# A minibinder against bacterial 6-carboxy-5,6,7,8-tetrahydropterin synthase, step by step

The starting design is a 79-residue minibinder that lays one helix and one strand against its target, bacterial 6-carboxy-5,6,7,8-tetrahydropterin synthase.

Target sequence: MICISKTFEFCASHRLARQDWSEQKNADVFGKCTNVHGHNYRLEVSVSGPFQPETQMVMDASLLDSIVQENVIQELDHKHLNSDVPWLQDHIPTVEIILECIWKRLEGSIEQSGNGARLERLVLHETSRIFATRTRD

Starting design: GNNRLYITEEDLRKIALIAMEFFDEFDIELDEEDLNKPTLYYYNEDDDDDFDFEDLAALYYENGFDVVKGEGELYIRLR

Predicted starting complex, target first:
């Protein structure tokens, strides 16, 4: 299976907390992650599909850039994730949940680009050593 | 202003948004005994102190905060 992949960066702040818990319980469960803290995130997006007949590309990289920038990066970059991103408000913004929500936002837009292109894999790095991965089922 | 009792969630958001302009990573910790005394711990990959403190301090001042630089940390207070 052949994928085309591109990487994207954004910075954001977040805290891991439940609003229905006391500050002490959040500190007991999440430790220092319940403090407001920030990261430079790196997102890898991989798309699979048949080669387009005329170009022999899986997907135009400029179109992939536009889809990811408009649907994800512009909404996350320089934001406080807990309050500034409507599609994250009902969640604890862990790296895993952020990744899952990104998948849901990109899946349709990539499929609608035509020619059988599909979202195949996402990797979201929260730090150089901590990342989450999702692949197409 | 001078009628504020403690750092709010909106204050922490503002502190974080400014910090994003200068640091690769940061963590804002509140003193358990004095919730008006956030300490911001910062990290940059090559040199943690590779940033313009005067520019940072000006941005915090414009947003209602005084800041004092420590070693790898900032002490941020309501103005």
């Amino acid at each position: 299976m052949i994928c085309i992949s591109k990487t994207f960066e954004f910075c954001a702040s977040h805290r891991l907390a439940r609003q229905d818990w006391s500050e002490q319980k959040n500190a007991d469960v999440f430790g220092k992650c319940t403090n407001v803290h920030g990261h430079n995130y790196r997102l890898e997006v991989s798309v699979s599909g048949p080669f387009q007949p005329e170009t022999q590309m899986v997907m135009d990289a400029s179109l992939l850039d536009s889809i990811v920038q408009e649907n994800v990066i512009q909404e996350l970059d320089h934001k406080h994730l807990n309050s500034d991103v409507p599609w994250l408000q009902d969640h604890i913004p862990t790296v895993e949940i952020i990744l899952e929500c990104i998948w849901k936002r990109l899946e349709g837009s990539i499929e609608q680009s035509g020619n059988g292109a599909r979202l195949e894999r996402l990797v979201l790095h929260e730090t150089s050593r901590i990342f989450a991965t999702r692949t197409r089922d | 202003g001078n009628n504020r009792l403690y750092i709010t969630e909106e204050d922490l958001r503002k502190i974080a948004l400014i910090a994003m302009e200068f640091f690769d990573e940061f963590d804002i910790e509140l003193d358990e005994e004095d919730l008006n005394k956030p300490t911001l711990y910062y990290y940059n990959e090559d040199d943690d102190d590779d940033f313009d403190f005067e520019d940072l301090a000006a941005l915090y001042y414009e947003n209602g905060f005084d800041v004092v630089k420590g070693e790898g940390e900032l002490y941020i207070r309501l103005r």

The binder's first strand pairs with the target through backbone hydrogen bonds, joining binder Asp24, Phe26 and Ile28 to target Asn40, Gly38 and Val36, respectively. Its first helix supplies side-chain contacts. Binder Leu12 rests on target Val36, Leu17 leans on target Lys79, and Met20 sits among target Cys11, Ala12, Ser13 and His78. Binder Arg13 lies against target His80 and forms a salt bridge with target Asp84.

The structures and binding effects described here, however plausible, are computed and not measured. Each step makes its replacements in the working design, the best one found up to that point, and is compared with it.

## 1. Ala16 to Leu

Replacing Ala16 with Leu in the binder's helix is predicted to impair binding severely. The alanine only grazes target Ser13 and Val36, and with leucine the binder can no longer be placed reliably. A light contact need not mean spare room: the helix may sit too close here to admit a larger side chain. Ala16 stays.

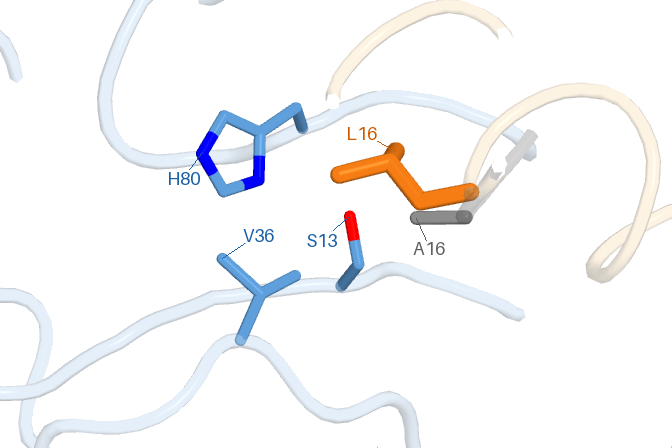
Ala16 to Leu, with the old side chain in gray, the new one in orange, and target Ser13, Val36 and His80 in blue. Here and below, any dashes link polar atoms that lie close in one sampled model; some don't hold up in repeat predictions, and the text doesn't count them.

## 2. Leu17 to Phe

With Leu17 to Phe, at the next helix position, predicted affinity decreases sharply. Leucine lies against target Lys79, whose side chain offers a hydrocarbon stretch as well as a charge. The phenylalanine variant yields no trustworthy arrangement, so it is only an inference that a broad, rigid ring fits this loop poorly. Leucine is kept.

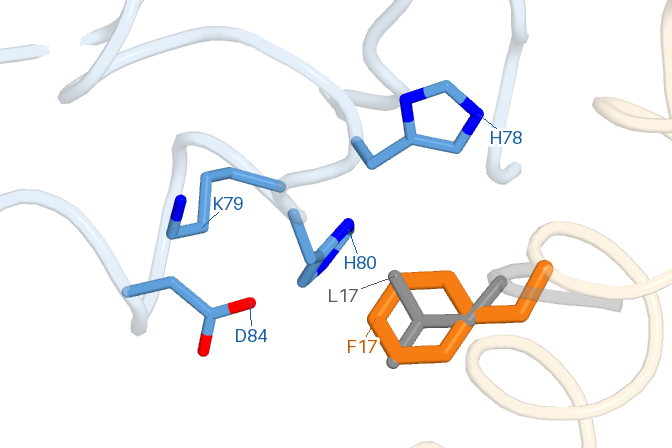
Leu17 to Phe beside target His78, Lys79, His80 and Asp84.

## 3. Glu21 to Tyr

Changing Glu21 to Tyr in the helix leaves predicted binding essentially unchanged. Glutamate just brushes target His78, while tyrosine settles against it. An added contact does not necessarily bring a net gain, and the working design retains Glu21.

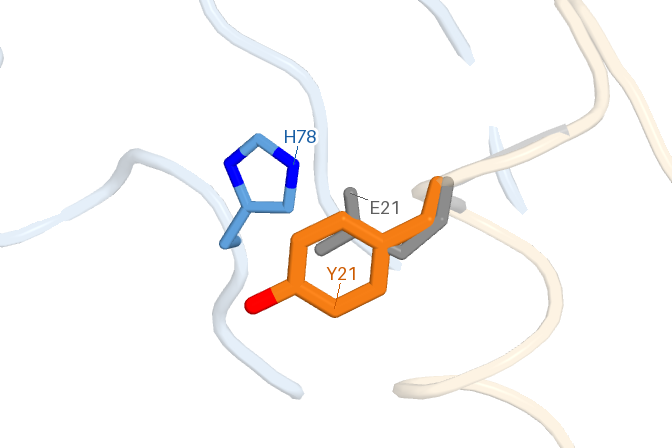
Glu21 to Tyr next to target His78.

## 4. Asp27 to Asn

Asp27 to Asn, in the binder's strand, is expected to enhance affinity greatly. Aspartate rests against target His37. Asparagine keeps that contact, adds packing against target Asn35, and hydrogen bonds to both Asn35 and the backbone of target Lys32.

The two side chains are almost the same size, but the neutral amide can donate hydrogen bonds, whereas the carboxylate only accepts them. That probably explains the gain, since a backbone carbonyl needs a donor. Asn27 enters the working design.

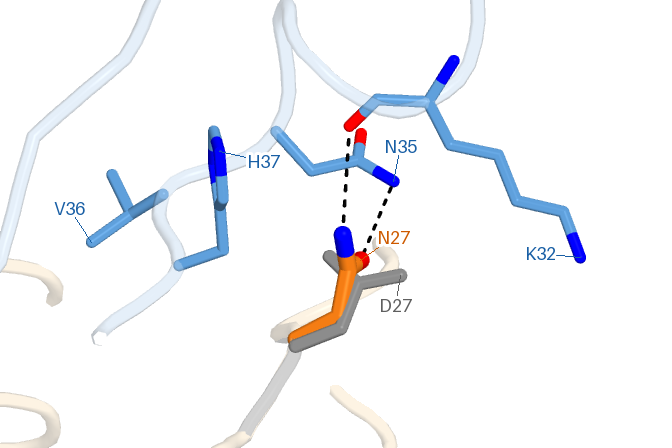
Asp27 to Asn among target Lys32, Asn35, Val36 and His37.

## 5. Asn27 to Tyr

Asn27 to Tyr, at the same strand position, comes out far behind in the prediction. Asparagine engages target Lys32, Asn35 and His37, but the tyrosine variant gives no dependable model of the complex. Its hydroxyl can donate a hydrogen bond, yet sits at the end of a bulky ring that probably overshoots these partners. Asn27 remains.

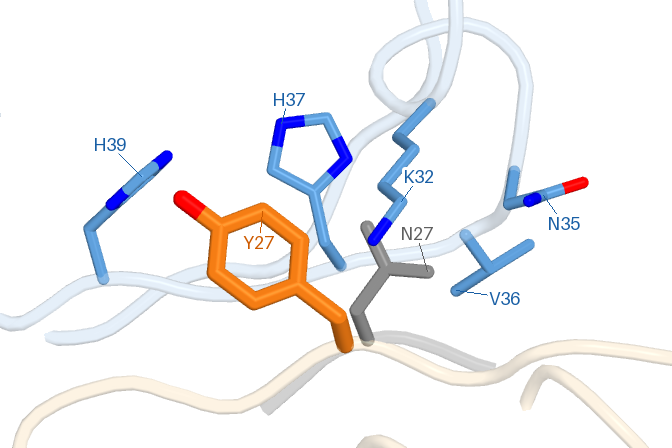
Asn27 to Tyr with target Lys32, Asn35, Val36, His37 and His39.

## 6. Leu12 to Tyr

Predicted binding is greatly reduced when helix residue Leu12 becomes Tyr. Leucine fits against target Val36, which tyrosine hardly touches despite its greater size. Binder Ile28 meets the same valine from the strand, so this looks like a small hydrophobic cluster better served by an aliphatic side chain. The replacement is dropped.

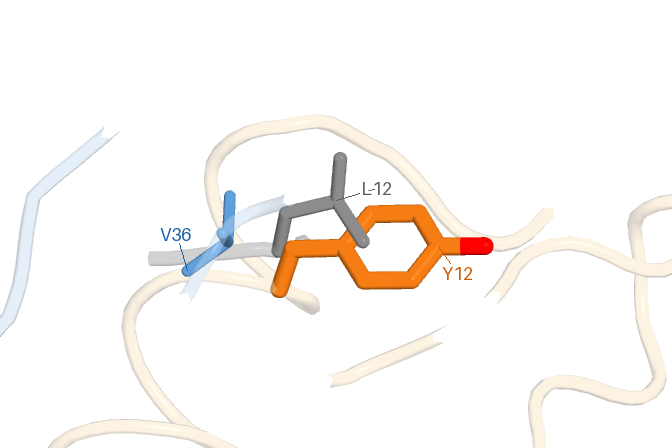
Leu12 to Tyr beside target Val36.

## 7. Glu29 to Lys

The charge reversal Glu29 to Lys, in the strand, is expected to reduce affinity. Glutamate makes glancing contact with target Lys32 and Asn35, and lysine keeps only the touch on Asn35. Repulsion from the positive Lys32 is a plausible cause, because charges interact even without close packing. Glu29 is retained.

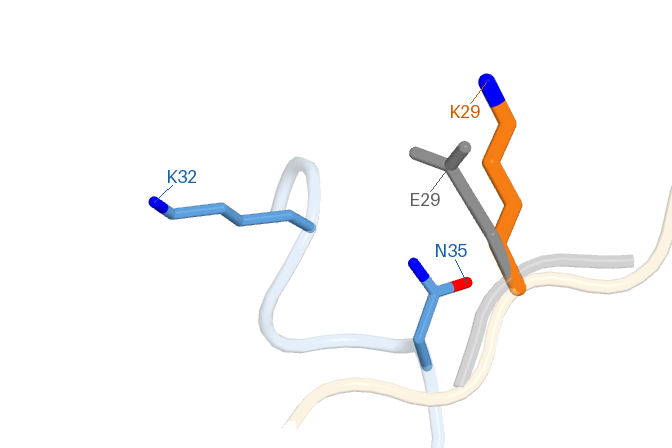
Glu29 to Lys near target Lys32 and Asn35.

## 8. Phe26 to Leu

When strand residue Phe26 is changed to Leu, predicted affinity decreases steeply. Leucine preserves the backbone hydrogen bond to target Gly38 and the packing against His37 and Gly38, but loses target Ser13.

The effect also spreads. Binder Met20 gives up target Ala12, Ser13 and His78 for Gly38 and His39, and a new salbridge-forming contact between binder Glu29 and target Lys32 does not compensate. The aromatic ring may fill space that keeps neighbouring side chains in position. Phe26 stays.

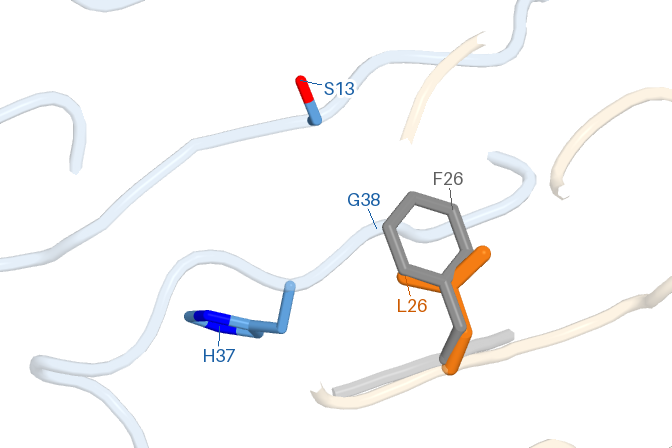
Phe26 to Leu against target Ser13, His37 and Gly38.

## 9. Glu21 to Asp

Shortening helix residue Glu21 to Asp is predicted to improve binding. In the current working design the glutamate hydrogen bonds to target His78, and aspartate does the same, so the contacts do not explain the gain. One possibility is that the shorter side chain gives up less freedom in forming the bond. Asp21 is carried forward alongside Asn27.

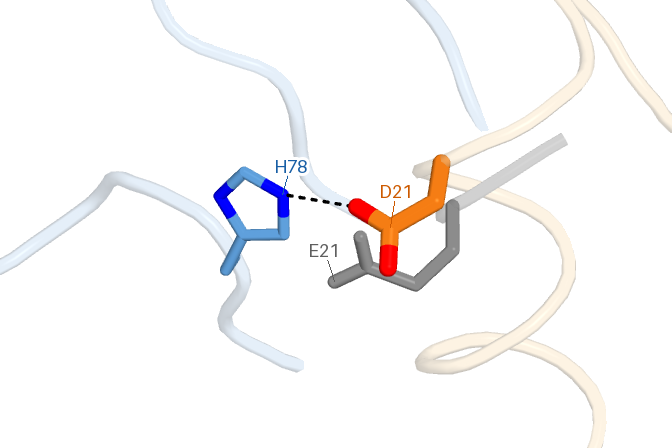
Glu21 to Asp next to target His78.

## 10. Glu9 to Asp and Asn27 to Asp

Made together, Glu9 to Asp in the helix and Asn27 to Asp in the strand come out behind in the prediction. Position 9 loses its faint contact with target Arg15. Position 27 still meets target His37 but no longer hydrogen bonds to Lys32 or Asn35, and binder Glu25 loses its packing against target Thr127. The missing hydrogen bonds are a likely cause, though this step alone cannot separate the replacements. Neither is kept.

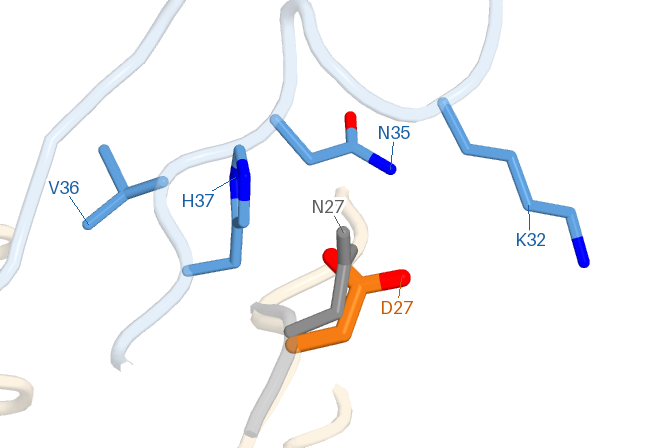
Asn27 to Asp with target Lys32, Asn35, Val36 and His37.

## 11. Asn27 to Asp

On its own, Asn27 to Asp is predicted to impair binding strongly. Aspartate here keeps a hydrogen bond to target Asn35 and contact with His37, but loses the bond to the Lys32 backbone and the packing against Asn35. This supports the idea that the site needs a compact donor.

It also shows that this replacement is enough to account for the loss in step 10, where Asp9 may even have softened the effect. The working design keeps Asn27.

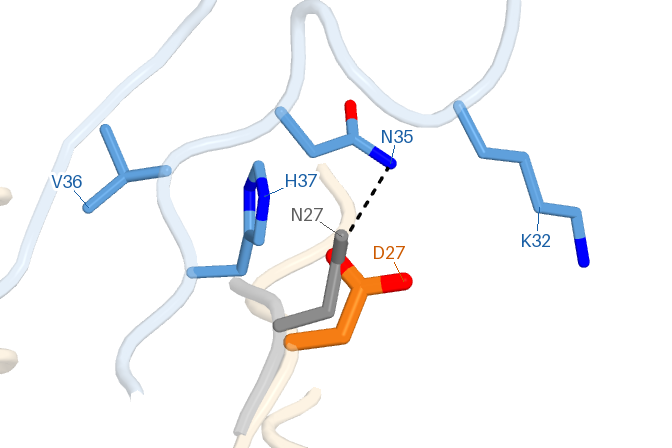
Asn27 to Asp among target Lys32, Asn35, Val36 and His37.

## 12. Asp48 to Tyr

Predicted affinity holds about level with Asp48 to Tyr, in a binder loop. Neither side chain makes lasting contact with the target, which probably explains why so large a chemical change matters so little. Asp48 is left in place.

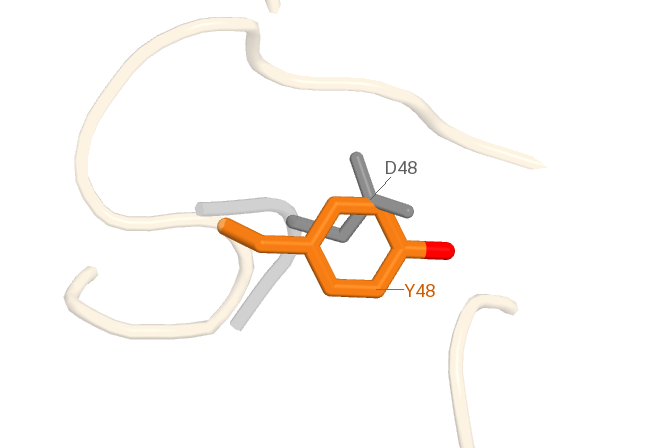
Asp48 to Tyr, with no target residue close enough to be drawn.

## 13. Leu17 to Met

Leu17 to Met, in the helix, is expected to reduce affinity. Methionine gives up leucine's packing against target Lys79 and only skims His78. The loss is milder than with phenylalanine, but together they suggest that hydrophobicity is not enough and that leucine's compact, branched shape matters. Leu17 stays.

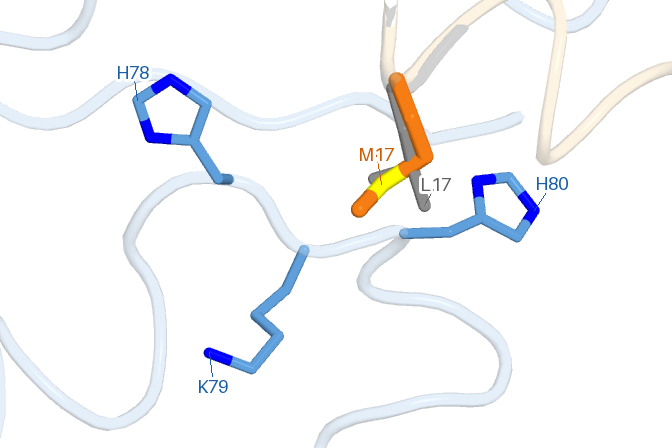
Leu17 to Met beside target His78, Lys79 and His80.

## 14. Glu25 to Lys

With Glu25 to Lys in the strand, predicted binding is reduced. Glutamate lies against target Thr127, whereas lysine leaves it and makes only slight contact with target Gly38. Either the lost packing or the reversed charge could be responsible. The replacement is not adopted.

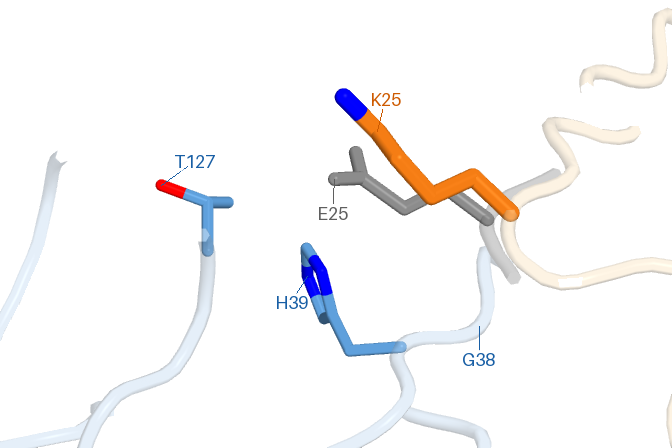
Glu25 to Lys near target Gly38, His39 and Thr127.

## 15. Glu9 to Met and Met20 to Leu

The paired helix replacements Glu9 to Met and Met20 to Leu come out ahead in the prediction. Met9 lies against target Arg15, which glutamate only grazes. Leu20 keeps methionine's contacts with target Cys11, Ala12 and His78, though not Ser13, and binder Leu17 gains packing against target His80.

Methionine may suit the hydrocarbon part of the arginine, and the less flexible leucine may help seat the helix. Neither replacement is tested alone, so the gain belongs to the pair, and both join the working design.

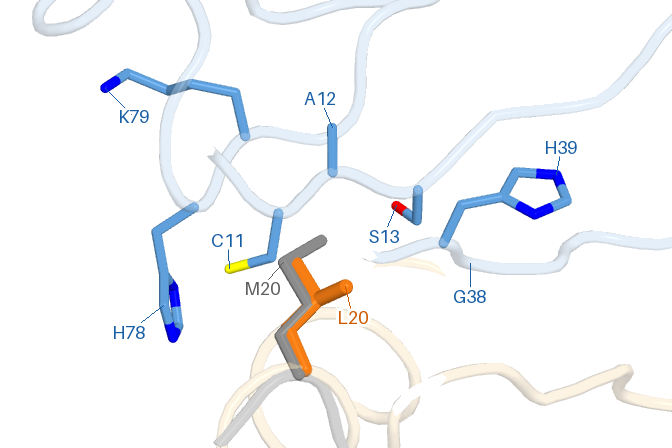
Met20 to Leu among target Cys11, Ala12, Ser13, Gly38, His39, His78 and Lys79.

## 16. Asn3 to Gly

Asn3 to Gly, in a loop near the binder's N terminus, makes no appreciable difference to predicted binding. Neither residue has a persistent contact with the target, so removing the side chain appears to cost the interface nothing. Asn3 is kept.

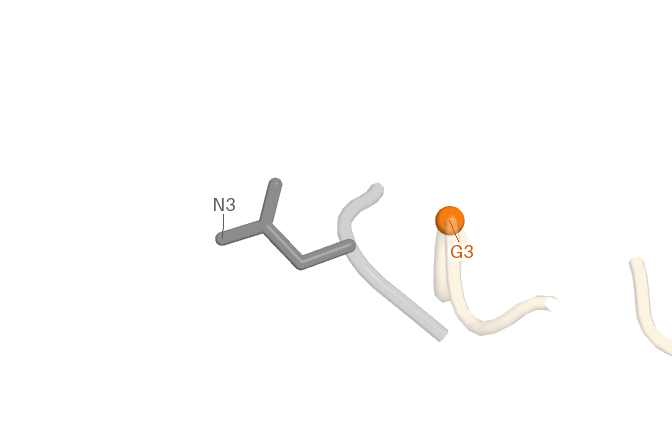
Asn3 to Gly, with the old binder laid onto the new pose and no target residue near enough to be drawn.

## The resulting design

The best design overall carries Glu9 to Met, Met20 to Leu, Glu21 to Asp and Asp27 to Asn. It comes out far ahead of the starting design in the prediction, and its interface is modelled with confidence.

Final design: GNNRLYITMEDLRKIALIALDFFDEFNIELDEEDLNKPTLYYYNEDDDDDFDFEDLAALYYENGFDVVKGEGELYIRLR

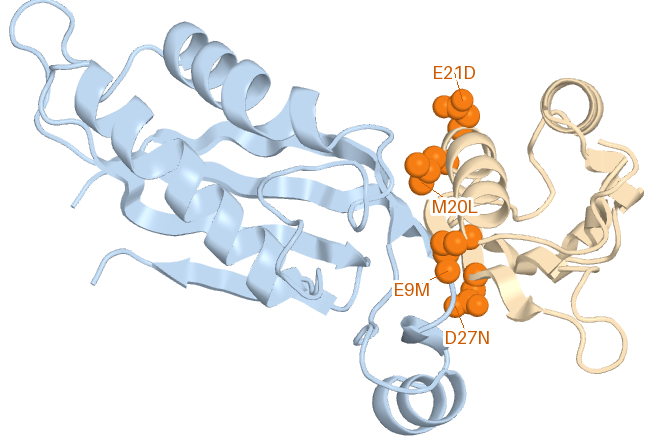
The whole final complex, with the target in pale blue, the binder in pale orange, and side chains that differ from the start as orange spheres.

## What this target wants from a binder

The predictions favor a strand whose backbone pairs with target Val36, Gly38 and Asn40. The clearest preference along it is asparagine at binder position 27, a compact donor that reaches target Asn35 and the Lys32 backbone. Phenylalanine is favored at 26, against target His37 and Gly38, and glutamate is preferred to lysine at 25 and 29.

On the helix, the predictions favor close-fitting side chains: leucine at 12 against target Val36, a small alanine at 16, and leucine at 17 against target Lys79 and His80. Aspartate is the best of the residues tried at 21, beside target His78, and Met9 and Leu20 are favored as a pair. Binder Arg13, with its salt bridge to target Asp84, also carries the interface, as do binder Asp24 and Ile28, although no replacement tests them.

The changes predicted to weaken binding, and so to avoid, are added bulk at 12, 16 or 17, methionine at 17, leucine in place of the ring at 26, aspartate or tyrosine at 27, and lysine at 25 or 29. The loop replacements at 3 and 48, away from the interface, offer no predicted gain.